# Side-chain substitutions in a minibinder against LPP20

An arginine, long and positively charged, stands in a helix at one edge of the surface considered here, among acidic, polar and nonpolar neighbors. It belongs to the target, the LPP20 lipoprotein of Chryseobacterium, or possibly a single domain of it. The binder was a helical protein of 66 residues, and each step made substitutions in the best design so far. All structures and outcomes came from computational prediction and have not been tested experimentally.

Target sequence: MKKLFSVFVFVIILSCTKKEGTMVHEDGYYRFLTYGFPNVERDKLKDLISSQWKIKYENVAGCTVTQELMDSVRAENEKTDLALQKKYGKNWKEKYENDIQKALMKQVDIMDVLITNQMFRKELVSHQIEIDNVEKDAEELDRPDFYKVNIYKDHSTIAFTVNVDIKNRKVNLIK

Starting binder sequence: MDDREDFMRWLFSQFASLFDPSGQEELKKELVRLMDFKEDNPEVTLAEIYEELAAFVSKLLARLSQ

Here is the predicted structure of the unmutated complex.
């Protein structure tokens, strides 16, 4: 019994020593594993910030999550975190989360300006877009708080585009 | 249309698809609570309301996935 178990343990030990590979994948990205229900897919600014850090999220399970899966995900993500600490420094996560939070807060500020703008309301009506179905992305232009914002008809088709000046609360339609 | 009501509908839409009707009811209650809090505290920004709502959603998802 112990002799066969010792052989099995030896194979496991060899597998562990072979796990010292790089955490960077072939596409140049680091990956954090996730499980459970997907997060909100409409926040393209969040995705943009993550890509600037060369970080992607990979969902490996939905509703059925075992303790073994949770332990494996934790272990893999700890390796990725250590690799990112080597690349960006020990406090990289705080800086990364701060970048994401700033981008999300700007998206709310953009929507506040858009909702109060009569031309924007008129364009939504002309494209048959309901206010609770507004899907947008935003690209910061040549100065702070000045954005090019695409308003989508569906997940992939742009209905119209506006420039948004948050500071002056101005919205201009782009042809 | 009421700009506040439309903004609340938009905020709700950012998270509603993550939940069944029971979870959506909890989300609606929290959204109303946060917007009422903002009305009583004018210095609170809409971005801060969004941050609090997102934190609530994360906690609710964690509870429902156990």
């Amino acid at each position: 019994m112990k002799k066969l178990f010792s052989v099995f343990v030896f194979v496991i030990i060899l597998s562990c020593t072979k796990k010292e590979g790089t955490m960077v994948h072939e596409d140049g990205y680091y990956r954090f594993l996730t499980y459970g229900f997907p997060n909100v897919e409409r926040d393209k600014l969040k995705d943009l910030i993550s890509s600037q850090w060369k970080i992607k999220y990979e969902n490996v399970a939905g509703c059925t999550v075992t303790q073994e899966l949770m332990d494996s995900v934790r272990a893999e993500n700890e390796k990725t975190d250590l690799a990112l600490q080597k690349k960006y420094g020990k406090n990289w996560k705080e800086k990364y989360e701060n970048d994401i939070q700033k981008a999300l807060m700007k998206q709310v500020d953009i929507m506040d300006v858009l909702i109060t703008n009569q031309m924007f309301r008129k364009e939504l009506v002309s494209h048959q877009i309901e206010i609770d179905n507004v899907e947008k992305d935003a690209e910061e232009l040549d100065r702070p708080d000045f954005y090019k914002v695409n308003i989508y008809k569906d997940h992939s088709t742009i209905a119209f585009t506006v420039n948004v000046d948050i500071k002056n609360r101005k919205v201009n339609l782009i042809k | 249309m009421d700009d506040r009501e439309d903004f609340m509908r938009w905020l709700f839409s950012q998270f509603a698809s993550l939940f069944d009707p029971s979870g959506q009811e909890e989300l609606k209650k929290e959204l109303v609570r946060l917007m009422d809090f903002k009305e009583d505290n004018p210095e609170v920004t809409l971005a801060e309301i969004y941050e609090e709502l997102a934190a609530f959603v994360s906690k609710l998802l964690a509870r429902l996935s156990q």

## Step 1. D6P and Q14H

When D6P and Q14H were introduced into the starting design, predicted binding declined. Neither the start nor the variant could be placed reliably on the target, so contacts offered no explanation. Both positions lay in the binder's first helix, which proline, lacking a backbone amide hydrogen, may have disturbed.

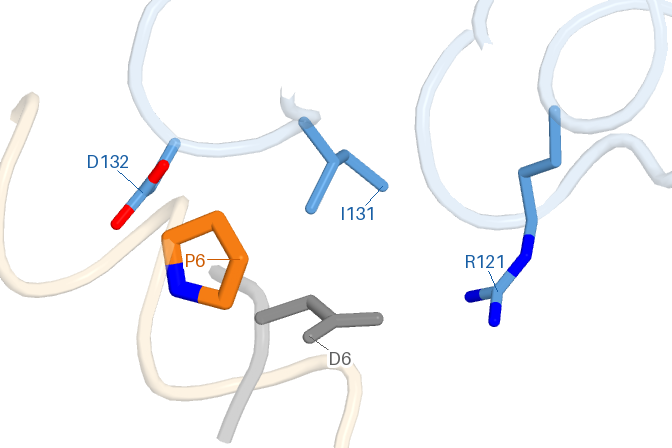
D6P near Arg121, Ile131 and Asp132, with the old side chain gray, the new one orange and target residues blue. In every panel, a dashed line is a polar contact in that particular model; a bond that most other predictions lack is treated as absent in the text.

## Step 2. R9Y and S13R

When R9Y and S13R were modeled, the stability of the complex was essentially unaffected. Contacts did emerge along the first helix: Tyr9 lay against target Asp132, and Arg13 hydrogen-bonded to target Asn133. These plausible pairings brought no clear advantage, and the starting design was retained.

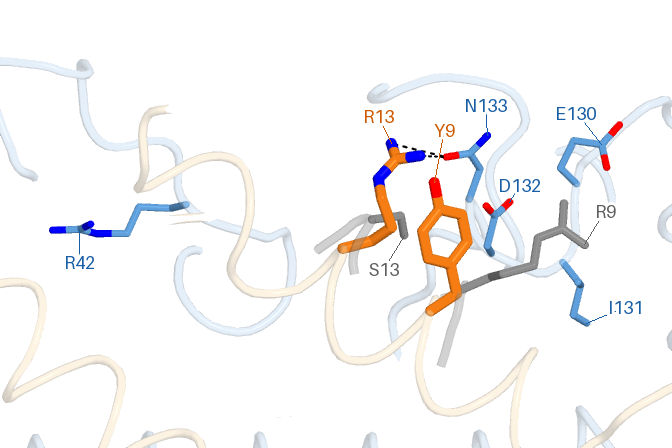
S13R and R9Y with target Arg42, Glu130, Ile131, Asp132 and Asn133.

## Step 3. W10V and Y50F

Under W10V and Y50F, predicted affinity moved downward. The first helix exchanged a large ring for a small branched side chain that favors helices less, and the third helix lost a hydroxyl. With no dependable pose before or after, the cause remained open.

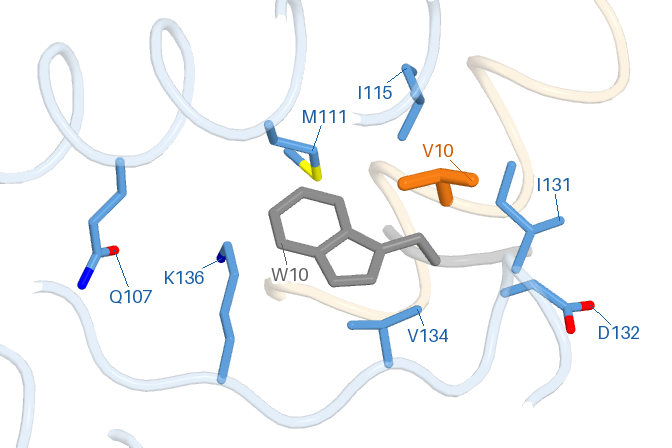
W10V with target residues including Met111, Ile115 and Ile131.

## Step 4. S13W and L18M

With S13W and L18M introduced, predicted binding weakened. Both substitutions fell in the first helix, one adding considerable bulk and the other flexibility. The binder again found no well-defined position, leaving no contacts to interpret.

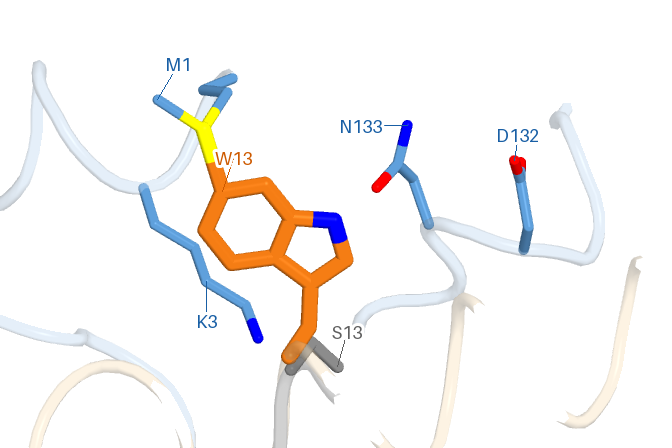
S13W with target Met1, Lys3, Asp132 and Asn133, the old binder laid onto the new pose.

## Step 5. R9K and E51I

When R9K and E51I were modeled, the complex was greatly stabilized, and the variant became the best design so far. The previously unsettled binder now rested Lys9, in its first helix, against Ile131 of a target loop. Ile51, in the third helix, packed against Gln101 and Met105 of a target helix.

Isoleucine plausibly suited the nonpolar methionine better than a charged glutamate had, while lysine's hydrocarbon stem could cover Ile131. Their separate contributions were not resolved.

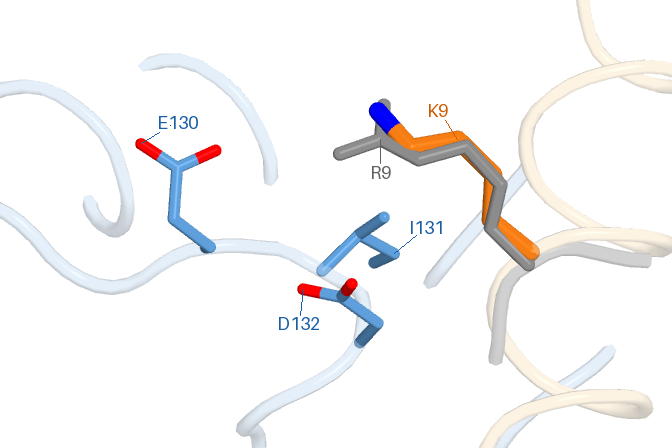
R9K with target Glu130, Ile131 and Asp132.

## Step 6. F15R and A47F

Under F15R and A47F, predicted affinity fell sharply, and the defined pose was lost. Ala47, in the third helix, had fitted against target Met105 and Val108, where a phenyl ring may have been too large. Phe15 had made no persistent target contact, although a charge there could have disturbed the binder's own packing.

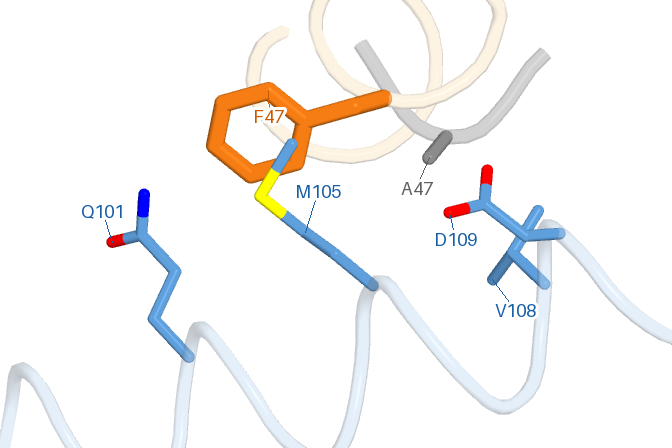
A47F with target Gln101, Met105, Val108 and Asp109, the variant laid onto the earlier design's pose.

## Step 7. F7E and L61A

Introducing F7E and L61A caused a steep decline in predicted binding. Phe7, in the first helix, had covered target Asp112, Ile115 and Thr116, whereas the variant had no reliable placement. Glutamate may have been repelled by Asp112. Leu61 had no lasting target contact, but shortening it could have loosened the binder's fold.

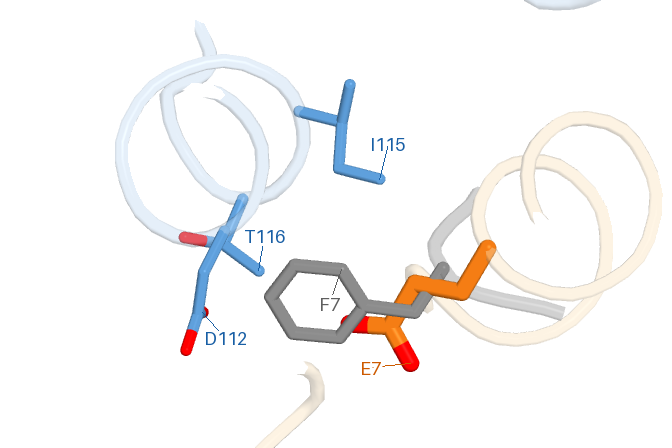
F7E with target Asp112, Ile115 and Thr116.

## Step 8. L46K and E48Y

When L46K and E48Y were modeled in the third helix, the complex was strongly destabilized. Leu46 had packed against target Val108 and Asp112; Lys46 formed a salt bridge with Asp112 but left Val108. Position 48 made no sustained contact in either form.

The binder shifted, bringing Ile51 onto target Leu104 but separating Met1, Asp3 and Phe7 from target Gln118, Arg121 and Asp112, respectively. The new charge pair apparently could not compensate.

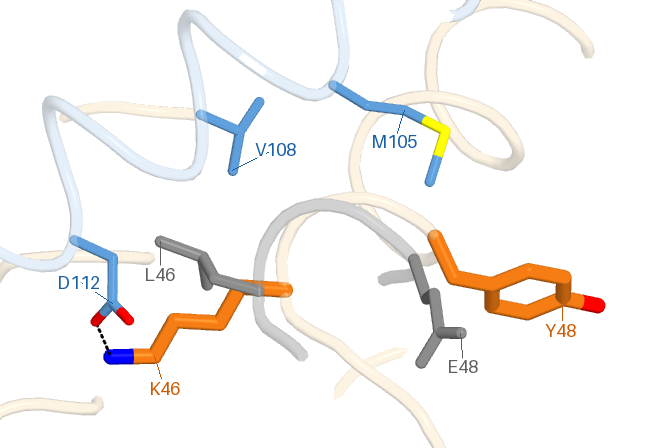
L46K and E48Y with target Met105, Val108 and Asp112.

## Step 9. D6M and W10Y

Under D6M and W10Y, predicted affinity moved upward, and both substitutions were carried forward. Met6 gave up the aspartate's salt bridge with target Arg121, but kept its packing against Arg121 and Ile131 and also reached Ile115. Tyr10 retained the tryptophan's contacts with target Met111 and Ile115, though not with Val108.

Elsewhere, binder Met1 left target Gln118 and gained a backbone hydrogen bond to Arg121, while binder Gln14 gained one to target Arg42. Fuller nonpolar coverage of Ile115 may have helped, though neither substitution was tested alone.

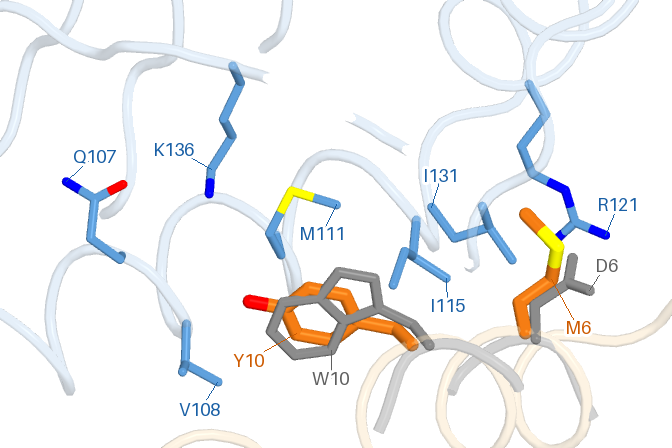
W10Y and D6M with target residues including Val108, Met111, Ile115, Arg121 and Ile131.

## Step 10. M1E and F7K

When M1E and F7K were introduced, predicted binding held steady, and neither was kept. Glu1, at the binder's terminus, preserved the backbone hydrogen bond to target Arg121. Lys7 lost the phenylalanine's contact with target Thr116 but still packed against Ile115 and formed a salt bridge with Asp112. Its nonpolar stem and positive tip seemed to match this mixed surface.

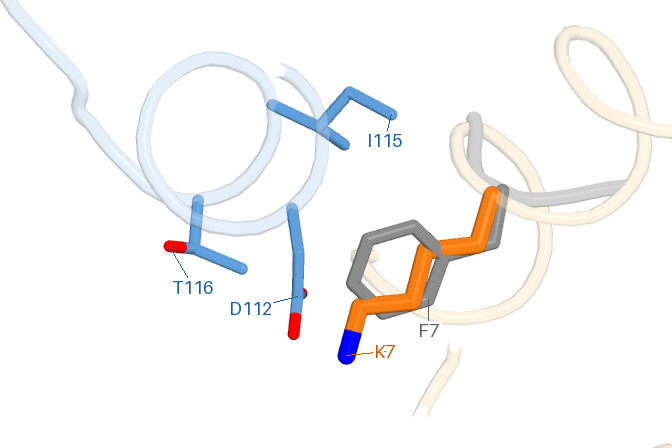
F7K with target Asp112, Ile115 and Thr116.

## Step 11. K9P and E52D

Modeling K9P and E52D greatly destabilized the complex, which no longer had a defined pose. Lys9 had contacted target Ile131, whereas Glu52, in the third helix, had no regular target partner. Proline probably distorted the first helix, although aspartate also favors helices less than glutamate does.

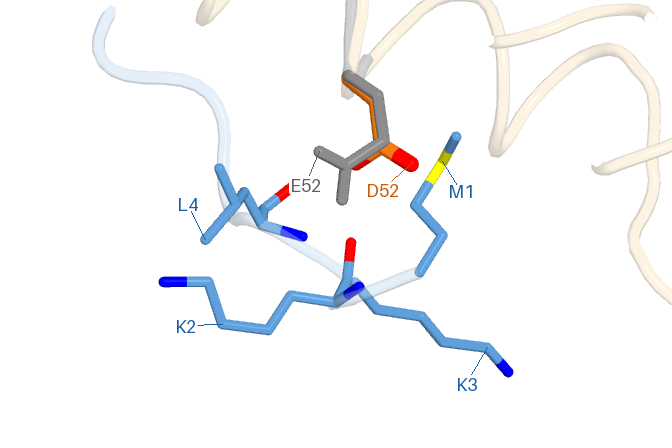
E52D with target Met1, Lys2, Lys3 and Leu4, the variant laid onto the earlier design's pose.

## Step 12. F7L and Y10F

Under F7L and Y10F, predicted affinity dropped. Leu7 kept target Ile115 and Thr116 but no longer reached Asp112, while Phe10 met target Met111 and Ile115 as tyrosine had. Binder Met6 lost Ile115, and Gln14 lost its bond to target Arg42. Looser seating of the first helix was a possible cause, traceable to either substitution.

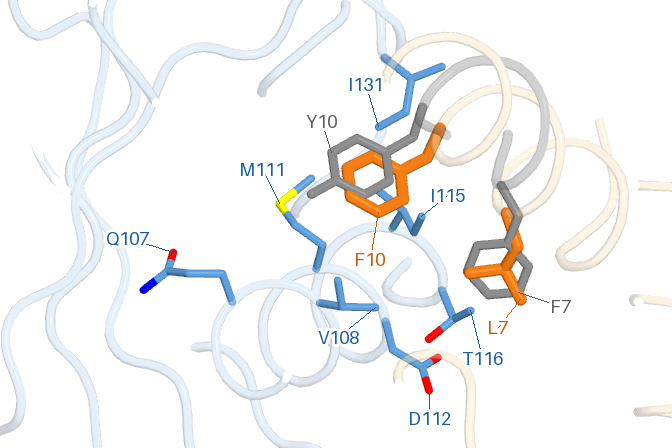
Y10F and F7L with target residues including Met111, Asp112, Ile115 and Thr116.

## Step 13. F7K and M8E

With F7K and M8E introduced, predicted binding stayed level, and the variant was set aside. Lys7 again paired with target Asp112 and lay against Ile115, supporting lysine as an alternative to phenylalanine. Neither Met8 nor Glu8 consistently touched the target. The bond from binder Gln14 to target Arg42 disappeared without evident cost.

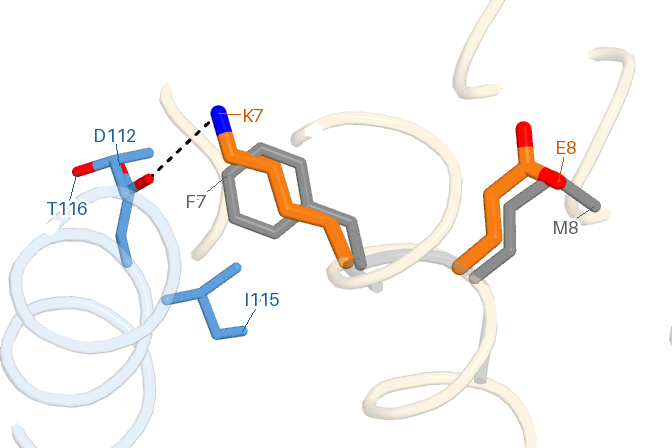
F7K and M8E with target Asp112, Ile115 and Thr116.

## Step 14. Y10W and A54F

When Y10W and A54F were modeled, the complex was about as stable as before, and neither was adopted. Trp10 added target Val108 and Ile131 to the tyrosine's Met111 and Ile115. Phe54, in the third helix, reached target Arg42, which alanine had not, while binder Gln14 lost its bond to that arginine. Broader contact thus did not ensure a better prediction.

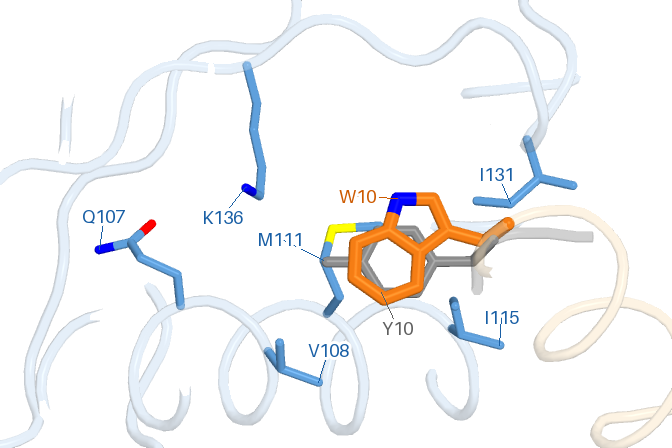
Y10W with target residues including Val108, Met111, Ile115 and Ile131.

## Step 15. D3V and F37W

Under D3V and F37W, predicted affinity barely moved, and the best design so far stood. Val3 kept the contact with target Thr116 but could not form the aspartate's salt bridge to Arg121. Position 37, in the second helix, remained without a target partner.

Binder Leu46 gained packing against target Met111 and a backbone hydrogen bond to Asp112, and binder Tyr50 reached target Met105. These gains may have offset the lost bridge and the separation of binder Phe7, Gln14 and Ala47 from target Asp112, Arg42 and Met105, respectively.

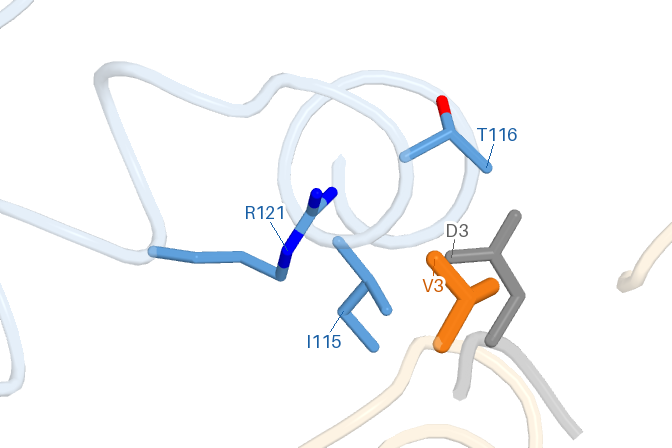
D3V with target Ile115, Thr116 and Arg121.

## Step 16. K9G and F15I

When K9G and F15I were introduced, predicted binding declined markedly. Lys9 had lain against target Ile131, and Phe15 by this stage rested on target Arg42; the variant could not be placed with confidence. Glycine removed a side chain and probably weakened the first helix, while isoleucine lacked a flat ring to lay against the arginine. Either could have been responsible.

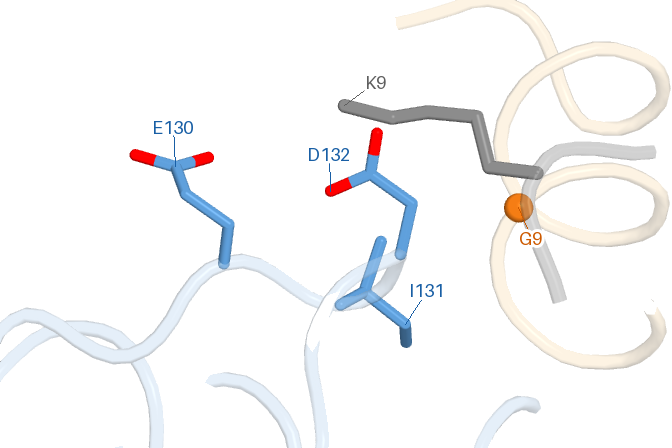
K9G with target Glu130, Ile131 and Asp132.

## The final design and the preferences of the site

The best design overall came from step 9 and carried D6M, R9K, W10Y and E51I. It had a confidently modeled interface and was predicted to bind far better than the start.

Final binder sequence: MDDREMFMKYLFSQFASLFDPSGQEELKKELVRLMDFKEDNPEVTLAEIYIELAAFVSKLLARLSQ

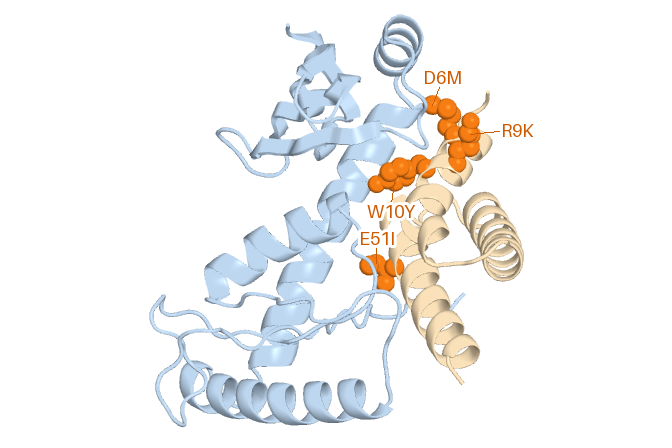
The final complex, with the target pale blue, the binder pale orange and side chains that differ from the start as orange spheres.

The predictions favored two binder helices covering a largely nonpolar target surface, although paired substitutions left individual preferences tentative. In the first helix, Met6 and an aromatic residue at position 10, tyrosine or tryptophan, covered target Ile115, Met111 and Ile131, with Lys9 also against Ile131. Position 7 accepted phenylalanine or lysine, each reaching both target Ile115 and Asp112. In the third helix, Leu46, a small Ala47, Tyr50 and a nonpolar Ile51 lined the target helix from Gln101 to Asp112.

At the margins, binder Phe15 rested on target Arg42, and both variants that replaced it fared poorly. The salt bridge from binder Asp3 to target Arg121 and the hydrogen bond from binder Gln14 to target Arg42 appeared dispensable. The predictions disfavored variants with proline or glycine in the first helix, an acid or leucine at position 7, lysine at position 46 or a bulky ring at position 47.